# Nanobody edits against a bacterial 4VR domain

The target was a bacterial 4-vinyl reductase (4VR) domain-containing protein.

Target sequence: MQLVLDHKFDQKTGRHFINDTQIVFHCHHFTTLYTQLAIDAGKTALLANVAEENFLKILTDYYKQHGIESLDDKIEIACQYYSAIGLGTLEVCFIGKYSGEVKSANSHIEMGWIKKWSKYDKSVNYIGCGYVAAMFSAIFDNPLNSFHVEETKSIVKGDEYTMFKVVKN

Starting nanobody (both chains numbered sequentially): QVQLQESGGGLVQAGGSLRLSCAASAADVRDLIVGWYRQAPGKERAAAAAAFGENRTSAADSVKGRFTISRDNAKNTVYLQMNSLKPEDTAVYYCAADLLNTDDGRYWGQGTQVTVSS

Predicted complex (target, then binder):
């Protein structure tokens, strides 16, 4: 299944849209900055939850609009969308209705972190955790906050790739 | 309801291979996520591999490259080929089925013991 990504630019108002959602382009450093600010403020759970809410809506609207029904196609579209918006790559290593493992070999938030602050002794990809939680909720038709997601491996900590572990609440 | 019959466990030397089978009844495996889980002594049950959709499979990172899951739709059966077995693979292996189209939970098999000796 191939992701449909319809980009429009309204020159009169200076607005970009992806699949009718207004977006603002920025470099990956802004996502690294959002992450650092959330860490400094002690609000990393909020960052993950805001990301989850946003991406759950995007994925569920896409599935409905394009008639995406099969598990295979839902997984494929969710992985493609993550890459299409510049966050990196996702590969589903294990998927069940109640648990999962999702690998990210290329993570632009974490690469931006390393470039700016070097390696770190804790995982930092809270936006990625939110996305993967949204992904599982959208795939299995669950509401917001149905899945807990944490990194069990992290590129920022020196691992070869990032791994998200998913467990249903 | 969905019933799962596991077979193929046993004792094997390190470096050896085993093939586990999970035969499903009362539901078509194409409407399920059929997964293999394992529980080593004193540990929590952990995911190993799953088969779903038309031809899709997945494997947990800890067993990738050594375990291969496959599905035979005609026999309504899911297989776990375990190669290059290590003593740490010793566990009870469970087959489980997640229904894709209902809110019903998960159905479990009875489990089959796999013991890998050094």
């Amino acid at each position: 299944m191939q992701l449909v990504l319809d980009h429009k630019f309204d020159q009169k108002t200076g607005r970009h849209f992806i699949n009718d959602t207004q977006i603002v382009f920025h470099c990956h450093h802004f996502t690294t900055l959002y992450t650092q600010l959330a860490i400094d403020a002690g609000k990393t759970a909020l960052l993950a939850n805001v990301a989850e809410e946003n991406f759950l809506k995007i994925l569920t609207d896409y599935y409905k609009q394009h008639g995406i029904e099969s598990l295979d196609d839902k997984i494929e579209i969710a992985c493609q969308y993550y890459s299409a918006i510049g966050l990196g790559t996702l590969e589903v290593c294990f998927i069940g209705k109640y648990s999962g493992e999702v690998k990210s070999a290329n993570s632009h938030i974490e690469m931006g972190w390393i470039k700016k602050w070097s390696k770190y002794d804790k995982s930092v990809n809270y936006i990625g955790c939110g996305y993967v939680a949204a992904m599982f909720s959208a795939i299995f038709d669950n509401p917001l906050n149905s899945f807990h997601v944490e990194e069990t491996k992290s590129i920022v900590k020196g691992d070869e790739y990032t791994m998200f572990k998913v467990v249903k609440n | 309801q969905v019933q799962l019959q596991e077979s193929g466990g046993g004792l094997v030397q390190a470096g050896g291979s085993l093939r586990l089978s999970c035969a499903a009844s009362a539901a078509d495996v194409r409407d399920l996520i059929v997964g293999w889980y394992r529980q080593a002594p004193g540990k929590e049950r952990a995911a190993a591999a799953a088969a779903f959709g038309e031809n899709r499979t997945s494997a947990a990172d800890s067993v990738k490259g050594r375990f291969t899951i496959s599905r035979d739709n005609a026999k309504n059966t899911v297989y776990l080929q375990m190669n290059s077995l290590k003593p740490e693979d010793t566990a009870v292996y469970y087959c489980a089925a997640d229904l894709l189209n209902t809110d019903d939970g998960r159905y479990w098999g009875q489990g089959t013991q796999v013991t890998v000796s050094s």

All structures were computed, and each effect described here reflects a prediction about the interface rather than a measurement.

## The target's Cys93 strand and Tyr98 loop

The first variant carried Ala59→Trp in the binder's CDR2, where alanine formed a backbone-to-backbone hydrogen bond with Cys93 on a target strand. Predicted affinity decreased sharply relative to the parent sequence, the best design so far and the base for each edit. No reliable binding pose emerged. A backbone bond does not require a particular side chain, but the bulky indole may have been hard to accommodate with the two backbones so close.

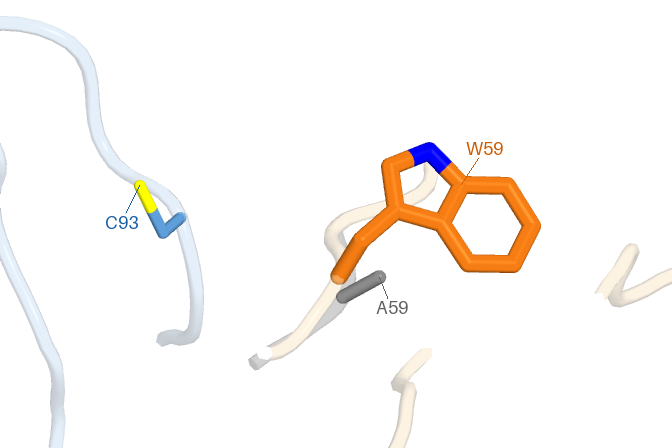
Ala59→Trp beside target Cys93, with the old side chain in gray, the new one in orange and the target in blue. Here and below, any dashes link polar atoms that lie close in one sampled model; some don't hold up in repeat predictions, and the text doesn't count them.

Arg106→Tyr changed a CDR3 residue that rested against Tyr98 in a target loop. This edit was expected to hurt badly, and the binder could not be placed with confidence. Two aromatic rings can stack well, but only at a suitable distance and angle, and tyrosine probably lacked the flexibility that let arginine fit here.

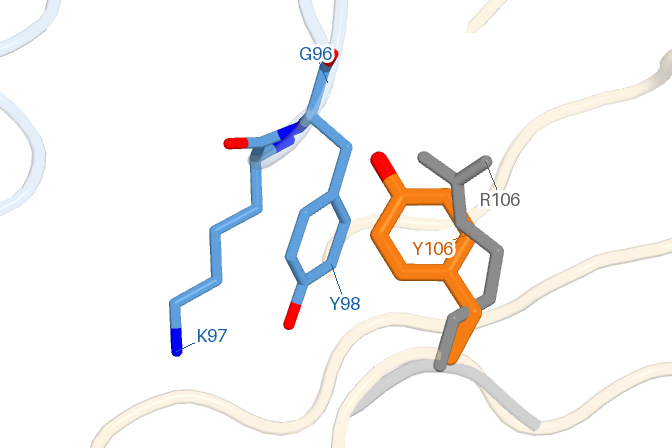
Arg106→Tyr laid onto the parent's pose, near target Gly96, Lys97 and Tyr98.

Ser58→Thr added a methyl group to a CDR2 residue that only grazed the target strand from Val92 to Ile95. Predicted affinity increased. Thr58 packed against target Val92, and binder Ala60 gained a backbone-to-backbone hydrogen bond with target Cys93. Threonine's branched side chain favors an extended backbone, so it may have both filled a small gap and aligned this segment with the strand. The edit became part of the parent sequence.

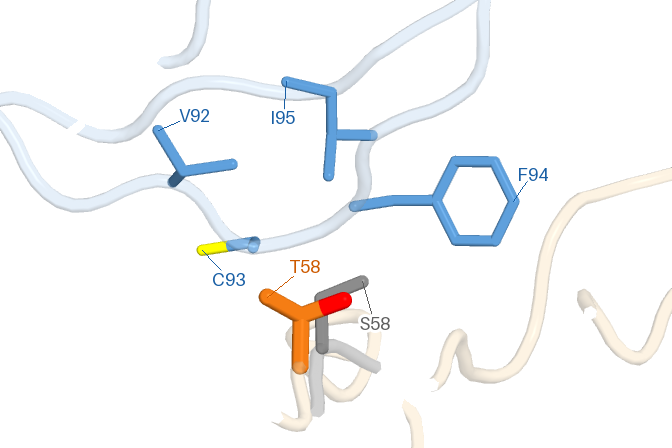
Ser58→Thr alongside target Val92, Cys93, Phe94 and Ile95.

## Around the target helix and the Lys97 backbone

Arg56→Lys exchanged one long, positive side chain for another at a CDR2 position lying against Asp72 of a target helix. Predicted affinity was essentially unchanged, and the parent sequence kept arginine. Lysine made the same packing contact, suggesting that arginine's guanidinium group offered nothing special at this stage.

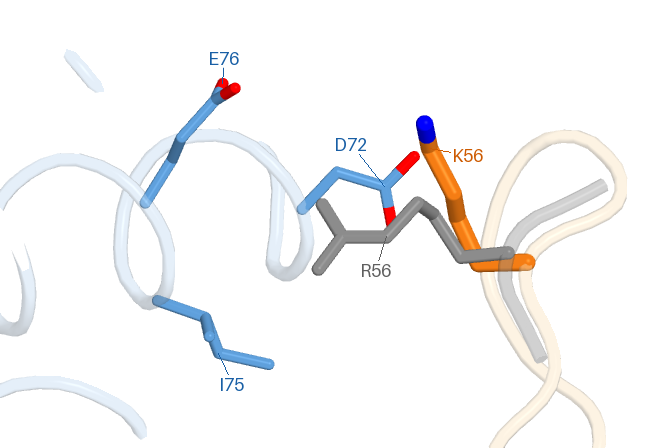
Arg56→Lys near target Asp72, Ile75 and Glu76.

In CDR1, Ile33→Val trimmed one carbon from a side chain that touched target Leu71, Gly96 and Phe140. Small as it was, the edit was predicted to destabilize the complex severely, leaving no dependable pose. Hydrophobic packing relies on a close fit, and valine perhaps fell short of a patch that isoleucine could span.

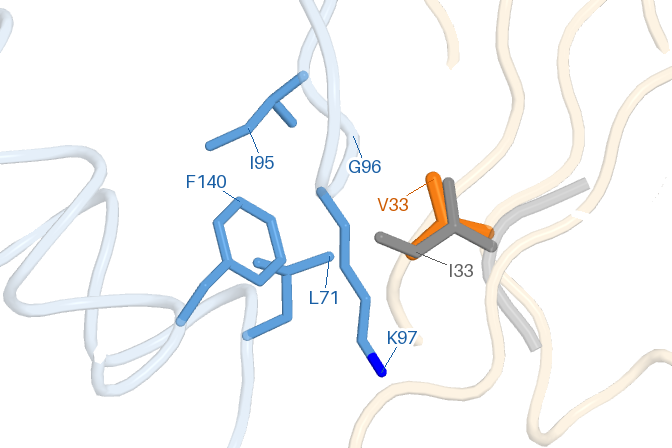
Ile33→Val with target Leu71, Ile95, Gly96, Lys97 and Phe140.

Asp98→Asn removed a negative charge from CDR3 while keeping nearly the same shape. The binder's aspartate had hydrogen-bonded to the backbone of target Lys97 and packed against Lys97 and Tyr98. Predicted affinity decreased greatly, and the model settled on no trustworthy arrangement. An amide is generally a weaker hydrogen-bond acceptor than a carboxylate, which may have mattered at this loop.

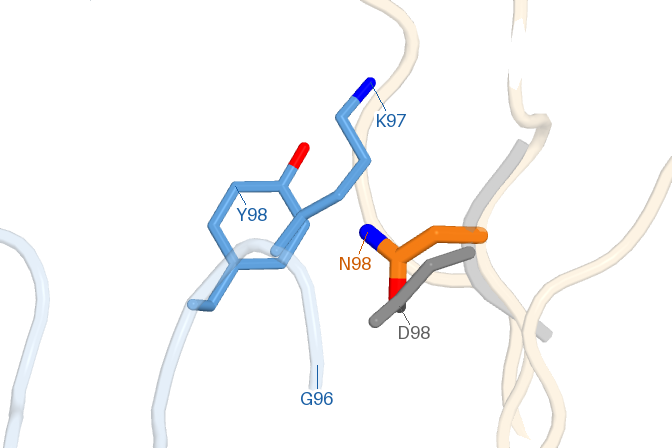
Asp98→Asn superimposed on the parent's pose, beside target Gly96, Lys97 and Tyr98.

Asp98→Pro put a ring in place of the same aspartate and its bond to the target's Lys97 backbone. This too was expected to hurt a great deal, and the pose was again uncertain. Proline has no side-chain acceptor, and its restricted backbone could also have distorted CDR3.

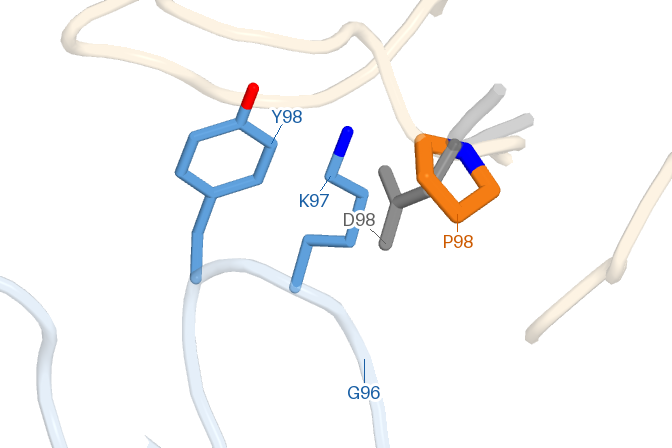
Asp98→Pro placed on the parent's pose, with target Gly96, Lys97 and Tyr98.

Phe52→Thr replaced a CDR2 ring that packed against the target's hydrophobic Leu71, Ile75 and Ile95. The edit was predicted to stabilize the complex and was carried forward. Thr52 still touched Leu71, and now also contacted Asp72 and hydrogen-bonded to it. Nearby, binder Glu54 gained a hydrogen bond to target Ser70, while binder Arg56 gained a backbone hydrogen bond and a salt bridge with Asp72. The smaller, polar residue apparently let CDR2 settle against the helix, gaining more than it lost in hydrophobic contact.

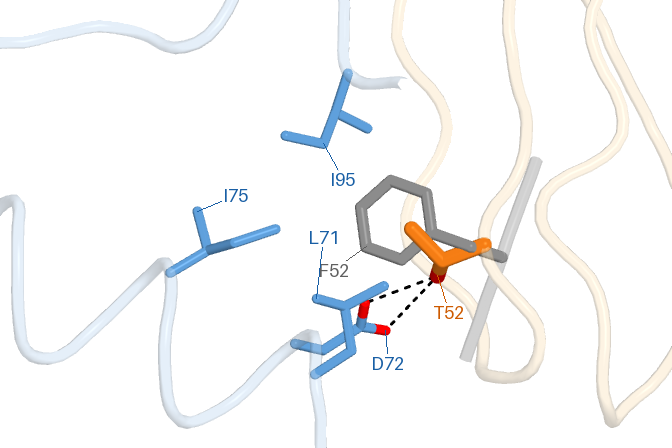
Phe52→Thr among target Leu71, Asp72, Ile75 and Ile95.

Glu54→His altered a CDR2 residue that hydrogen-bonded to target Ser70 and lay against Ser70 and Asp72, uncomfortably near the latter's negative charge. Predicted affinity decreased steeply, with no convincing pose to inspect. Any relief from repulsion seems to have been outweighed by the loss of glutamate's reach and hydrogen bonding.

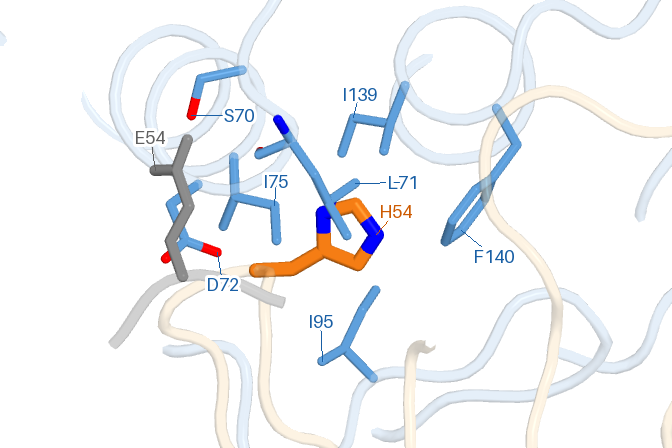
Glu54→His overlaid on the parent's pose, with nearby target residues including Ser70, Leu71 and Asp72.

## CDR3 at the target loop and CDR2 at the helix

Arg106→Gln put a shorter, neutral side chain at the binder position resting on target Tyr98. It was expected to help, and it joined the parent sequence. Gln106 preserved the contact, although elsewhere binder Arg56 lost its salt bridge with target Asp72. The contacts did not explain the gain. Taken with the tyrosine variant, it suggested that this position suited a slim, flexible side chain and needed no positive charge.

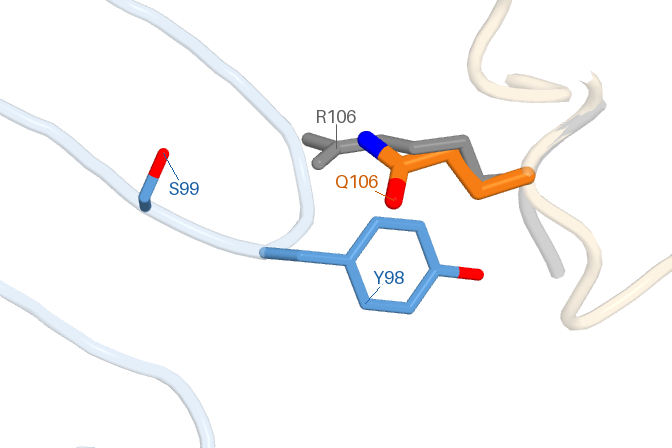
Arg106→Gln next to target Tyr98 and Ser99.

Arg56→His came next, at a binder residue that now packed against target Asp72 and Ile75 and hydrogen-bonded to Asp72 through its backbone. Predicted affinity decreased. Histidine retained all of these contacts, so they offered no clear cause. Since lysine had been tolerated earlier, length or positive charge may have been useful near the acidic Asp72 even without a salt bridge.

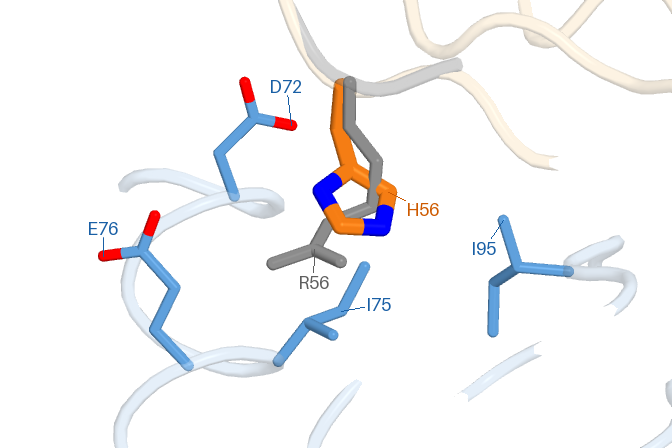
Arg56→His with target Asp72, Ile75, Glu76 and Ile95.

Asp98→Gln placed a longer, neutral side chain where the binder's aspartate met target Lys97 and Tyr98. The edit was predicted to destabilize the complex strongly and gave no credible pose. Asparagine, proline and glutamine all lacked the carboxylate, making its loss the simplest shared explanation.

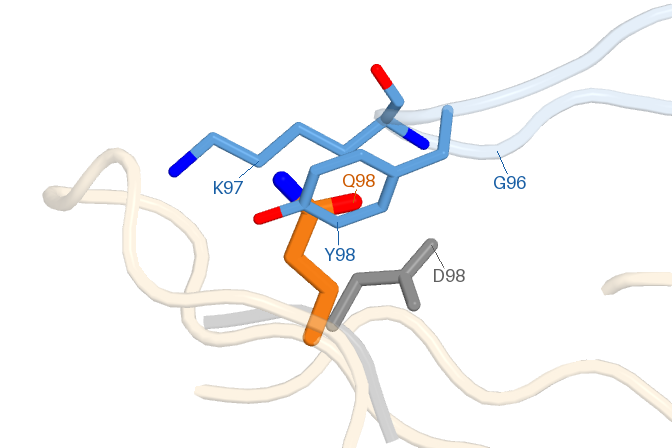
Asp98→Gln set onto the parent's pose, near target Gly96, Lys97 and Tyr98.

Gly105→Tyr introduced a large side chain at a CDR3 position whose backbone hydrogen-bonded to target Tyr98. It was expected to hurt considerably. The binder adopted a different pose, in which Tyr105 made no consistent contact with the target. Glycine fits tight spaces and allows unusual backbone angles, and the original arrangement may have needed either property.

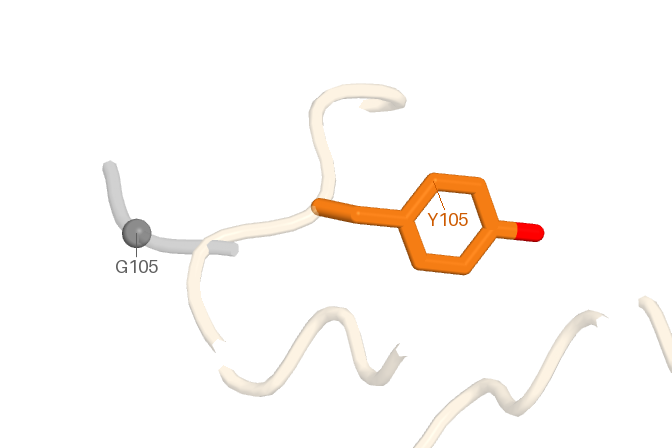
Gly105→Tyr with the parent laid onto the variant's pose, where no target residue is near enough to be drawn.

Glu54→Asp kept the charge but shortened the side chain. In the current parent sequence, the binder's glutamate hydrogen-bonded to target Ser70 and to the backbone of Leu71 and Asp72. A large decrease in predicted affinity followed. Asp54 had no lasting target contact, and the hydrogen bonds from binder Thr52, Asn55 and Arg56 to Asp72 disappeared. Backbone NH groups at the start of a helix welcome a carboxylate, but apparently only glutamate could reach them, which would also fit the histidine result.

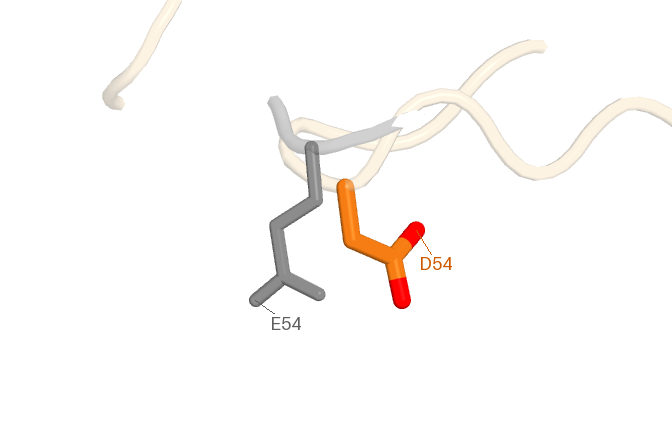
Glu54→Asp with the parent superimposed on the variant's pose and no target residue within drawing range.

## The interface rim, the Leu71 patch and the strand

Asp104→Tyr changed a CDR3 residue with no persistent target contact. Predicted affinity decreased substantially. Tyr104 merely brushed target Lys97 and Tyr98, while binder Thr58 lost its packing against target Ile95 and binder Arg56 regained the salt bridge with target Asp72. These shifts hardly accounted for so large an effect. The aspartate may have helped shape CDR3 or supplied a favorable charge from a distance.

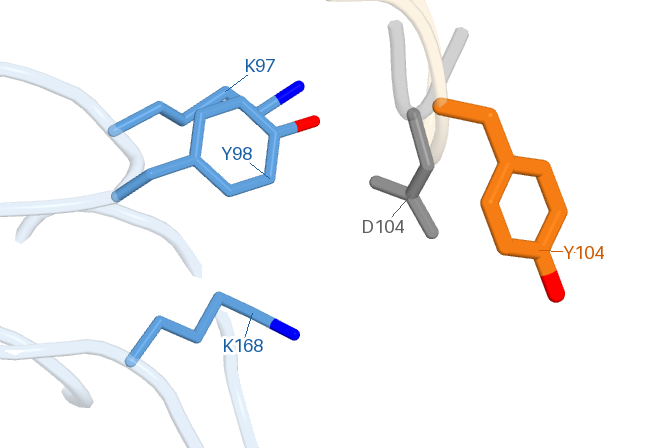
Asp104→Tyr near target Lys97, Tyr98 and Lys168.

Ile33→Phe enlarged the CDR1 side chain that sat against target Leu71, Gly96 and Phe140. The edit was predicted to destabilize the complex greatly, and no well-defined pose was found. With valine also disfavored, this patch appeared to select for size and shape as well as hydrophobicity.

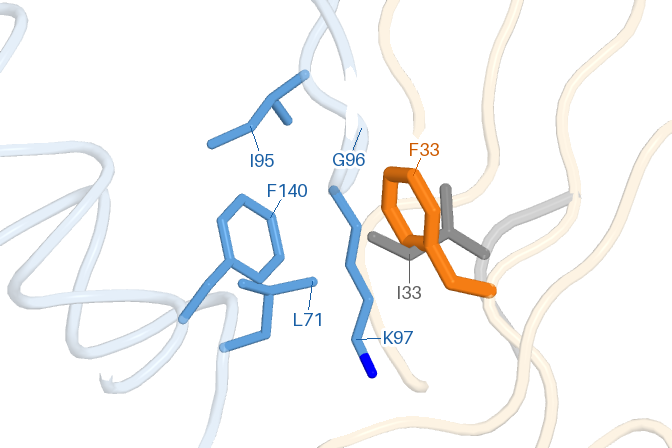
Ile33→Phe among target Leu71, Ile95, Gly96, Lys97 and Phe140.

Ala59→Tyr placed a ring on the binder residue whose backbone paired with target Cys93. It was expected to hurt. The backbone bond survived and binder Arg56 formed its salt bridge with target Asp72, but binder Asn55 and Arg56 lost their backbone bonds to Asp72, and Thr58 no longer packed against Cys93. As with tryptophan, bulk was the likely problem, here seeming to shift the rest of CDR2.

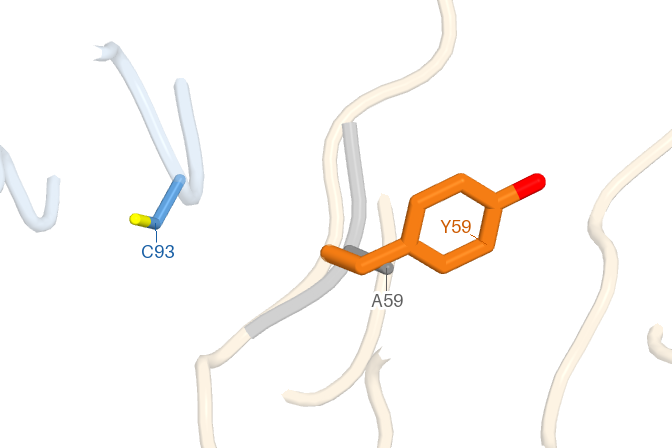
Ala59→Tyr beside target Cys93.

## What the target wants from a binder

The best design carried Phe52→Thr/Ser58→Thr/Arg106→Gln. It had a confidently modelled interface and much higher predicted affinity than the starting nanobody.

Final sequence: QVQLQESGGGLVQAGGSLRLSCAASAADVRDLIVGWYRQAPGKERAAAAAATGENRTTAADSVKGRFTISRDNAKNTVYLQMNSLKPEDTAVYYCAADLLNTDDGQYWGQGTQVTVSS

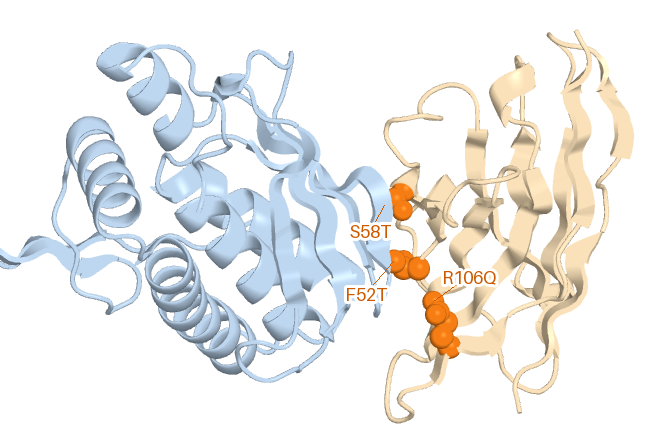
The whole final complex, with the target in pale blue, the binder in pale orange and the side chains that differ from the start as orange spheres.

Along the target strand, the predictions favored backbone pairing of binder Ala59 and Ala60 with Cys93, with a small side chain at 59 and threonine at 58. Binder Tyr37, Ala47 and Ala50 packed against target Phe94, Asp61 contacted target Tyr161 and Met163, and Lys64 formed a salt bridge with target Glu91, though none of these was varied.

At the target helix, they favored a small hydroxyl-bearing residue at binder position 52, glutamate's full reach at 54 and a long, positive side chain at 56. The hydrophobic patch around target Leu71 and Phe140 was best matched by Ile33. At the target's Lys97–Tyr98 loop, the preferred binder residues were Asp98, Gly105 and a flexible, neutral Gln106, with Asp104 retained nearby.

The predictions argued against aromatic side chains at binder positions 33, 59 and 104 to 106, against shortening Ile33 or Glu54, and against removing the carboxylate of Asp98. They also gave little reason to pursue the salt bridge with target Asp72, which appeared in disfavored variants and was absent from the best design. Close fit and well-placed hydrogen bonds seemed to matter more than added bulk.